Biochemist: The target is an acetyltransferase family protein from Eubacteriales: MKFEIKHFSDLTSSEVYSIARVRANVFILEQNILDEEDLDGIDLDAYHVFLKDEDIIAYCRILKPGAAYKDASIGRVLVAKEHRKKGIAEKMMIEAVKFIFEEMNENSITISAQEYVSRLYESIGFVKIGEVYDEVGIPHIKMTLVK

The starting nanobody, numbered sequentially rather than by an antibody scheme, is: QVQLVESGGGSVQAGGSLRLSCAASGNISSISVMGWFRQAPGKEREGVAALNTKLGLTYYADSVKGRFTVSLDNAKNTVYLQMNSLKPEDTALYYCAAASYFKDGDYGGLSNYQYWGQGTQVTVSA

Co-folded model of the target and the binder:
């Protein structure tokens, strides 16, 4: 299973289109998140993690420290509906965390996780901080991982 | 569930070395951390070393840093504790432990571990 990790400046135009499409399909069409822009301008200085099998079947976005939190962050985590429950998200998150620690030389990661997925992140080493809160109509919890 | 079987305990003179093994079996794909704890006579059980099985991150108690090394053989589902430069103070019953998730990030916290082995005795004579 080969995940690609590319800074925005290294994406091909086809990859940019494919990332935008899969995020729209999952976050807008499936999850009905309409009250915030998915393409938020932060993409331009982010690392994009994806798995392709003709189309993108799994994706997440790595943010540098200071973009969302003091720490580096991971967001926009998705697996295409027909590919779920096969351990792909866990493997992708492990690769993203390793990239943050080993290639970006960061020591801490903070994420805002949809609550129903928090057990997955706990199995990797993330811990919950604070209380559950609403974000875009979906319960979320902040989580952190320290090296 | 998950079963843990320790081996490798024994007696050694101060300055010596021992290698403990903990073989895991059962539903091992659910295990995210494996660790070593010890309990000396009259003392509370304490964390010694641990390893995040997904990321390879390690934890060591201050009293063993530089002397003990934890490692994982994924093919055998076995975690090792290599103990070098042993001191009489290291004499204890050593337990292997495992957890499927991280409650608070405290790798040395007893309450974070769901599965426990029976323990193996390490005795270090002066």
């Amino acid at each position: 299973m080969k995940f690609e990790i590319k800074h925005f400046s290294d994406l091909t135009s086809s990859e940019v289109y494919s990332i935008a499409r899969v995020r729209a399909n999952v976050f807008i069409l499936e999850q009905n998140i309409l009250d915030e822009e998915d393409l938020d301008g932060i993409d331009l200085d982010a690392y994009h993690v994806f798995l392709k099998d003709e189309d993108i079947i799994a994706y997440c976005r790595i943010l540098k420290p200071g973009a969302a939190y003091k720490d580096a962050s991971i967001g926009r985590v998705l697996v295409a509906k027909e590919h779920r429950k096969k351990g792909i998200a866990e493997k992708m998150m492990i690769e993203a965390v390793k990239f943050i620690f080993e290639e970006m030389n960061e020591n801490s990661i903070t994420i805002s996780a949809q609550e129903y997925v928090s057990r997955l992140y706990e199995s990797i080493g993330f811990v919950k901080i604070g209380e559950v809160y609403d974000e875009v109509g979906i319960p979320h919890i902040k989580m952190t991982l320290v090296k | 569930q998950v079963q843990l079987v320790e081996s490798g305990g024994g007696s050694v003179q101060a300055g010596g070395s021992l290698r403990l093994s903990c073989a895991a079996s059962g539903n091992i794909s659910s295990i995210s951390v494996m660790g070593w704890f010890r309990q000396a006579p009259g003392k509370e059980r304490e964390g010694v070393a641990a390893l995040n099985t997904k990321l390879g991150l390690t934890y060591y108690a201050d009293s063993v840093k530089g002397r003990f090394t934890v490692s994982l053989d994924n093919a055998k589902n076995t975690v090792y504790l290599q103990m070098n430069s042993l001191k009489p103070e290291d004499t204890a019953l050593y337990y292997c432990a495992a957890a499927s998730y991280f409650k608070d990030g405290d790798y040395g916290g007893l309450s974070n571990y769901q599965y426990w082995g029976q323990g193996t005795q390490v005795t270090v004579s002066a």

Structural biologist: Every structure and binding outcome here is computed rather than measured.

Biochemist: Could L55→R cost the binder some of its grip on the target?

Structural biologist: Yes, the predicted grip loosens drastically. In CDR2, L55 rests against the target's V97, I124 and L145. With arginine, no reliable complex emerges, probably because this hydrophobic patch accommodates a charge poorly.

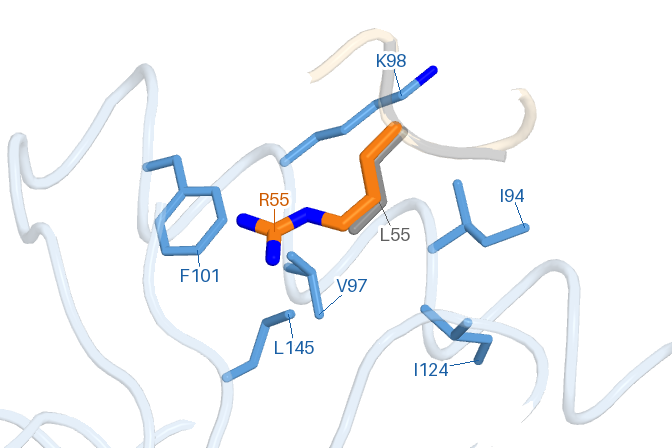
L55→R overlaid on the template's pose near V97, I124 and L145, with the old side chain gray, the new one orange and target residues blue. The close-ups each come from a single predicted structure, whose polar contacts are dashed; a bond that most other predictions lack is treated as absent in the text.

Biochemist: What's the binding verdict on T53→V/G105→N?

Structural biologist: Favorable: stronger predicted binding, so this becomes the template. Position 53 makes no lasting contact either way. In CDR3, G105 only grazes the target's V127, whereas asparagine packs against V146. Elsewhere, the binder's K54 gains contacts with S123 and I124, while F102 loses I124 and G125. The added reach at 105 may help, but neither mutation is tested alone.

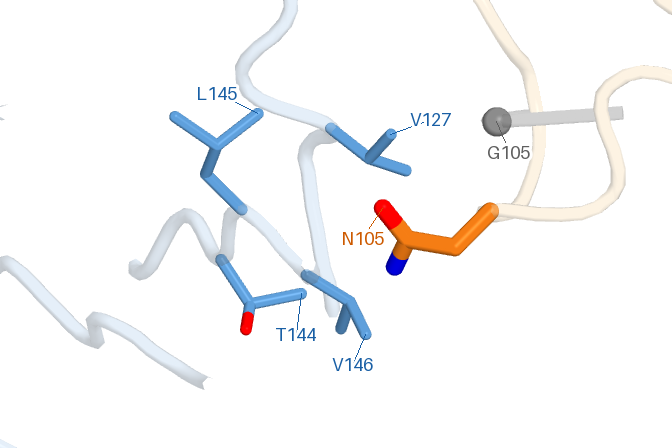
G105→N beside target residues V127, T144, L145 and V146.

Biochemist: Suppose N52→K/Y101→N were present. Would the nanobody become a poorer binder?

Structural biologist: Yes, a much poorer one in the predictions. N52 hydrogen-bonds to the target's I124 backbone; lysine bonds to G125 instead and touches L145. Meanwhile, N101 largely gives up the tyrosine's packing on target E122, and the binder's S32 and K54 lose I124. Either mutation could be responsible.

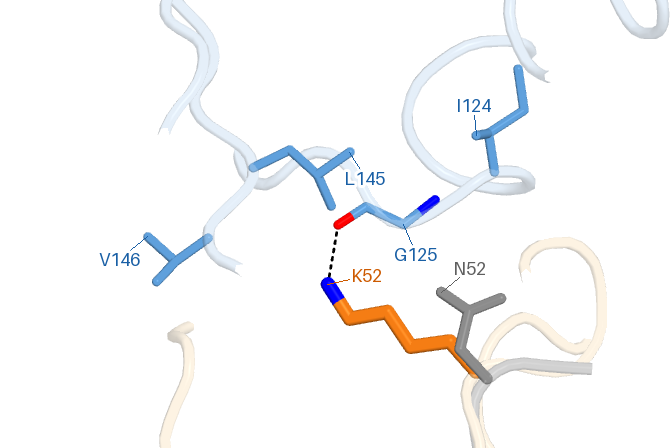
N52→K near target residues I124, G125, L145 and V146.

Biochemist: Comment on whether L55→A/Y101→L favors or disfavors binding.

Structural biologist: It strongly disfavors predicted binding, leaving no dependable pose. Alanine is presumably too short to cover the target's I94, V97 and L145 as L55 does, though removing the aromatic ring from E122 may also hurt.

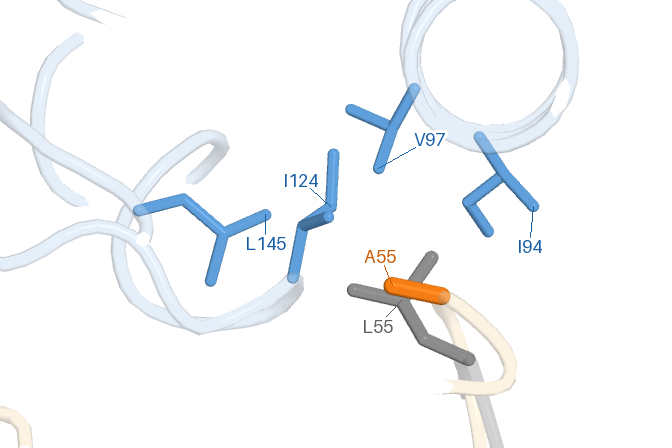
L55→A facing target residues I94, V97, I124 and L145.

Biochemist: Could Y101→F/N105→P weaken the binder's hold?

Structural biologist: Yes, the modelled hold weakens. Phenylalanine still lies against the target's E122, while proline trades V146 for V127. Proline restricts the loop and cannot donate hydrogen bonds, which might matter, but so might the missing tyrosine hydroxyl.

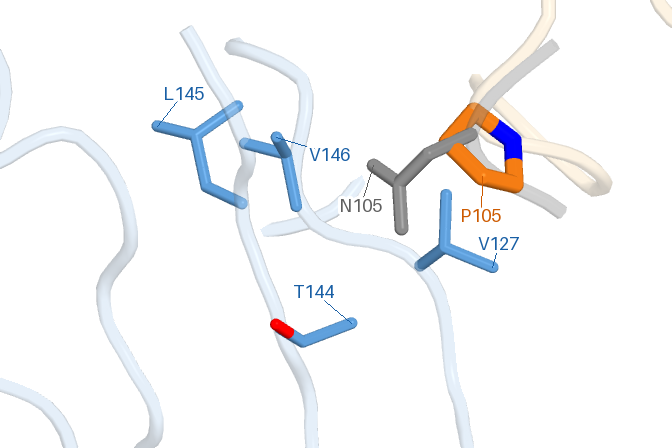
N105→P alongside target residues V127, T144, L145 and V146.

Biochemist: What's the verdict on S100→M/D104→W?

Structural biologist: Unfavorable: weaker binding is expected. Before and after, CDR3 position 100 only brushes the target's E122 and S123, and 104 only brushes V127. The extra bulk adds no packing, and the binder's S32 loses I124. The contacts explain little beyond that.

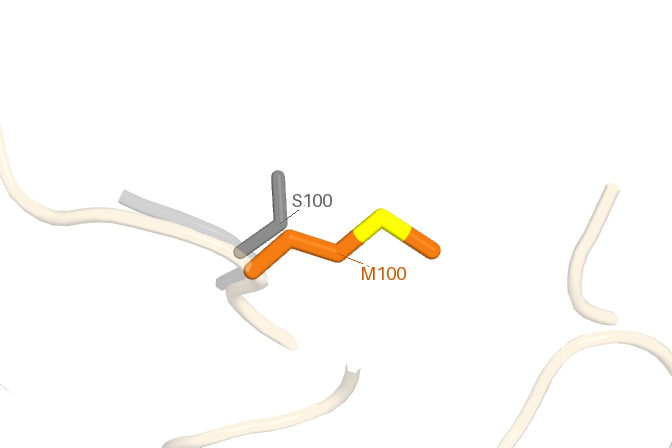
S100→M, with no target residue close enough to be drawn.

Biochemist: Suppose we had K54→S/N105→D. Would binding suffer?

Structural biologist: Yes, severely, with no convincing complex predicted. K54 forms a salt bridge with the target's E90, packs on I94 and I124, and hydrogen-bonds to the S123 backbone. Serine lacks that charge and reach, although placing aspartate beside hydrophobic V146 could contribute too.

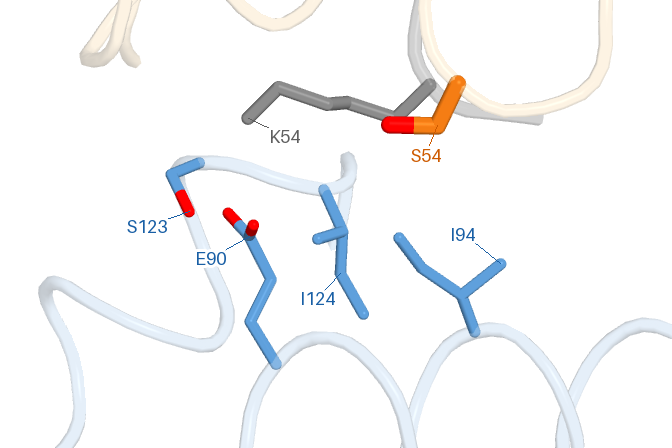
K54→S overlaid on the template's pose near target E90, I94, S123 and I124.

Biochemist: Does Y107→R favor or disfavor binding?

Structural biologist: It favors predicted binding and joins the template. In CDR3, Y107 has no persistent contact, but arginine hydrogen-bonds to the target's V146 backbone. Its long, flexible side chain seems well suited to reaching this strand, and the design improves even though the binder's L55 loses L145.

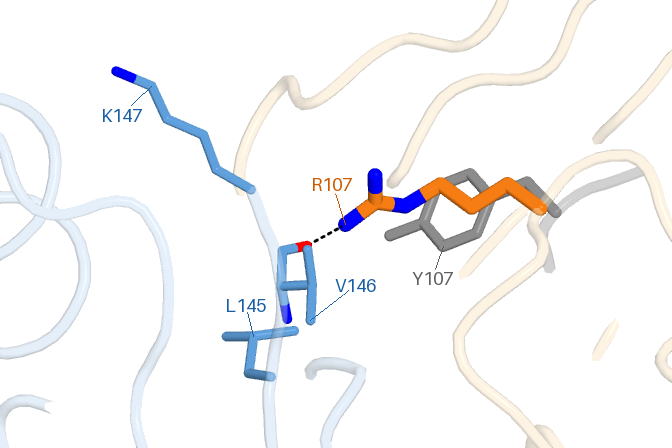
Y107→R next to target residues L145, V146 and K147.

Biochemist: Could S30→P/F102→E cost the binder some grip?

Structural biologist: Yes, a great deal: the prediction finds no trustworthy pose. In this template, CDR1's S30 just skims the target's S123, and F102 skims V127. Glutamate near target E122 may be repelled, or proline may distort CDR1; the two effects cannot be separated.

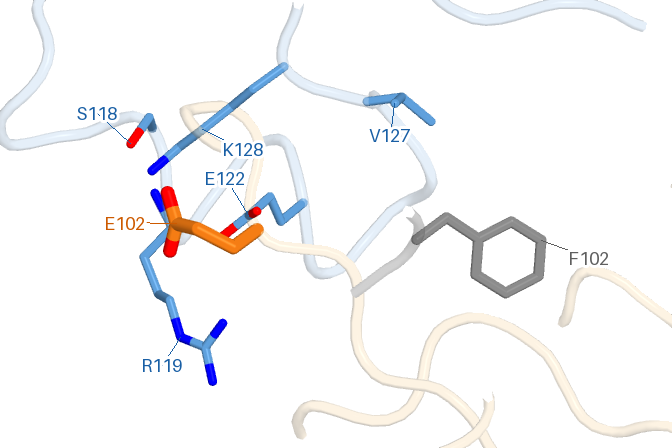
F102→E overlaid on the template's pose near target R119, E122 and V127.

Biochemist: What's the binding verdict on F102→L?

Structural biologist: Favorable: tighter computed binding, giving a new template. Where phenylalanine hardly reaches the target's V127, leucine settles against both G125 and V127. A smaller, branched hydrophobic side chain apparently fits this surface better than a flat ring.

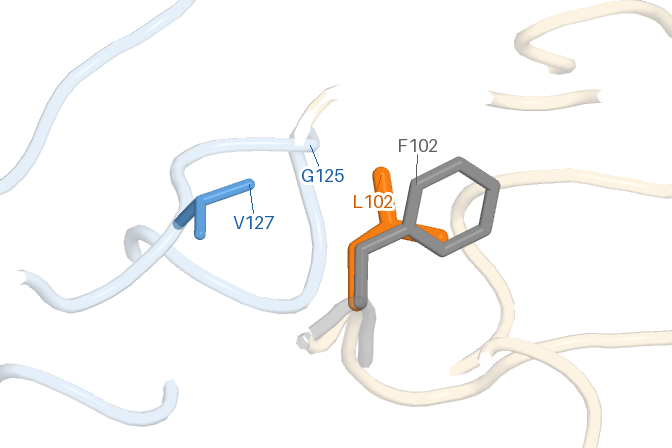
F102→L beside target residues G125 and V127.

Biochemist: Suppose L102→N were present. Would that make a poorer binder?

Structural biologist: Yes, a far poorer one, without a credible predicted pose. Asparagine is roughly leucine's size but polar, which suggests that packing on the target's G125 and V127 needs hydrophobic character as well as fit.

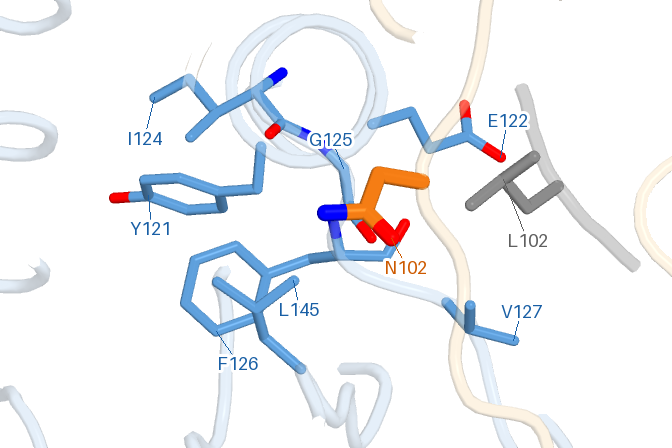
L102→N overlaid on the template's pose near target E122, G125 and V127.

Biochemist: Comment on whether K103→I helps or harms binding.

Structural biologist: It harms predicted binding badly, and no reliable arrangement remains. K103 makes only glancing contact with the target's V127, so the contacts don't explain this. Lost charge or an altered CDR3 shape are possibilities.

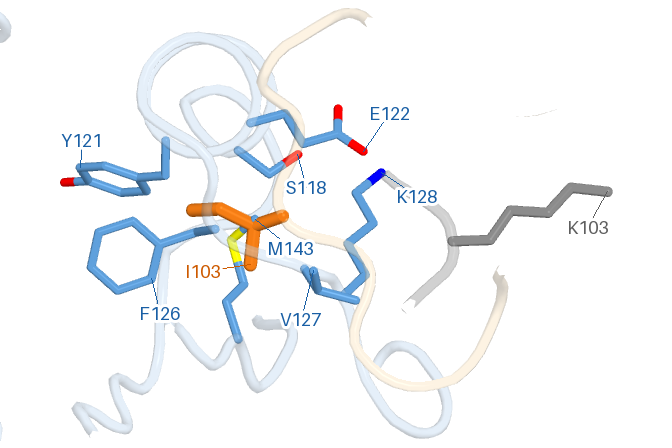
K103→I overlaid on the template's pose near target E122, V127 and K128.

Biochemist: Could K54→V loosen the grip?

Structural biologist: Yes, sharply; the modelled complex becomes unreliable. Valine is hydrophobic enough for the target's I94, but its side chain cannot replace lysine's salt bridge to E90 or hydrogen bond to S123. This lone mutation, consistent with the serine design, points to a need for length and positive charge.

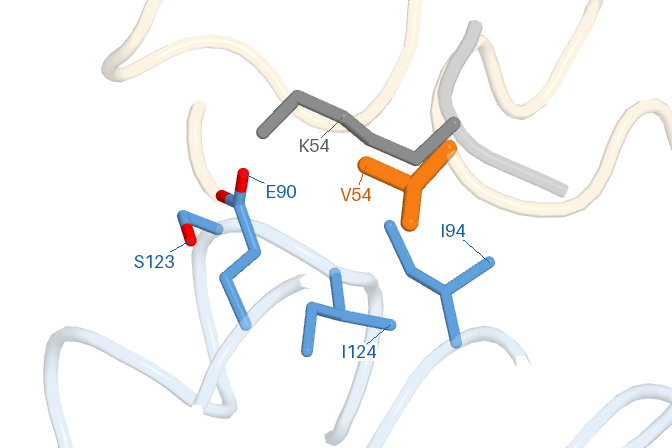
K54→V overlaid on the template's pose near target E90, I94, S123 and I124.

Biochemist: And the verdict on D104→S?

Structural biologist: Indifferent: no real change is predicted, and the template keeps D104. Both residues sit at the fringe of the target's V127, so the acidic group seems dispensable. The binder's L55 loses I124 without evident cost.

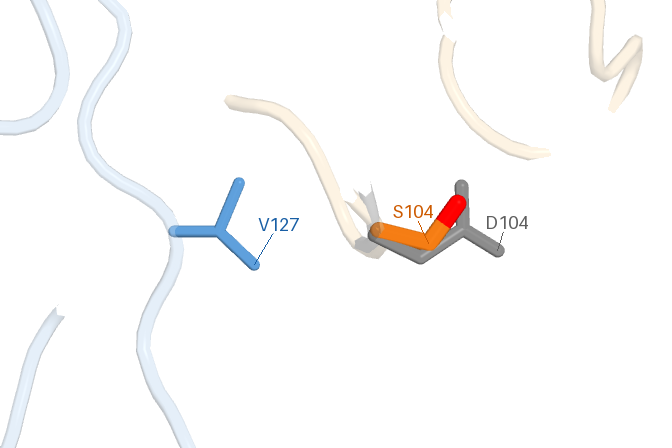
D104→S near target residue V127.

Biochemist: Suppose N105→Q/G108→L were present. Would the nanobody bind less well?

Structural biologist: No, it is expected to bind better, and both mutations are kept. By now, N105 packs on the target's V127 and V146 and hydrogen-bonds to T144 and the V146 backbone. The longer glutamine retains all this, adding packing on L145 and a bond to the T144 backbone. Position 108 makes no stable contact either way, while the binder's Y59 gains K147. Glutamine's reach is a plausible cause, though leucine could act indirectly.

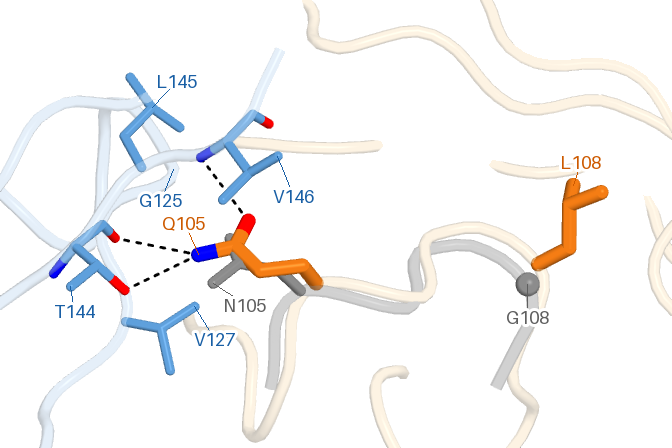
N105→Q/G108→L near target residues V127, T144, L145 and V146.

Biochemist: Which design is best overall?

Structural biologist: That one, carrying T53→V/F102→L/G105→Q/Y107→R/G108→L. It has a confidently modelled interface and is predicted to bind far better than the start: QVQLVESGGGSVQAGGSLRLSCAASGNISSISVMGWFRQAPGKEREGVAALNVKLGLTYYADSVKGRFTVSLDNAKNTVYLQMNSLKPEDTALYYCAAASYLKDQDRLGLSNYQYWGQGTQVTVSA

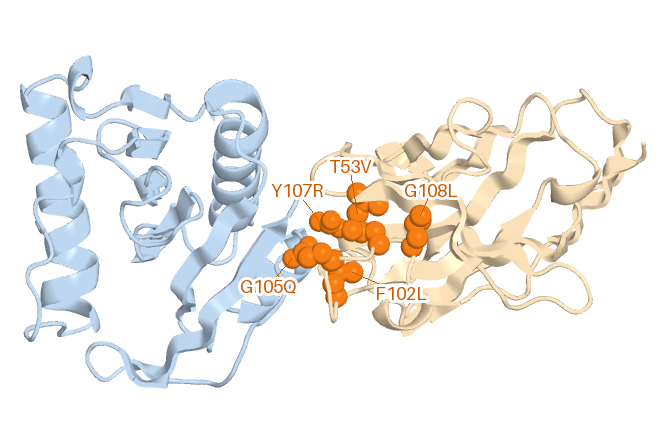
The final complex, with the target pale blue, the binder pale orange and side chains differing from the start as orange spheres.

Biochemist: So what does this target want from a binder?

Structural biologist: In CDR2, the predictions favor a long, positive side chain at 54 for the target's E90, and leucine at 55 for hydrophobic I94, V97 and I124. In CDR3, they favor a compact hydrophobe at 102 against G125 and V127, and long hydrogen-bond donors, Q105 and R107, along the target's T144–V146 strand. The binder's N52 on the I124 backbone and Y101 on E122 look worth keeping, although they change only in pairs.

The predictions argue against charge at binder position 55, short neutral residues at 54, polarity at 102 and isoleucine at 103. Proline at 105 and bulk at 100 and 104 also fare poorly, but only as parts of double mutations.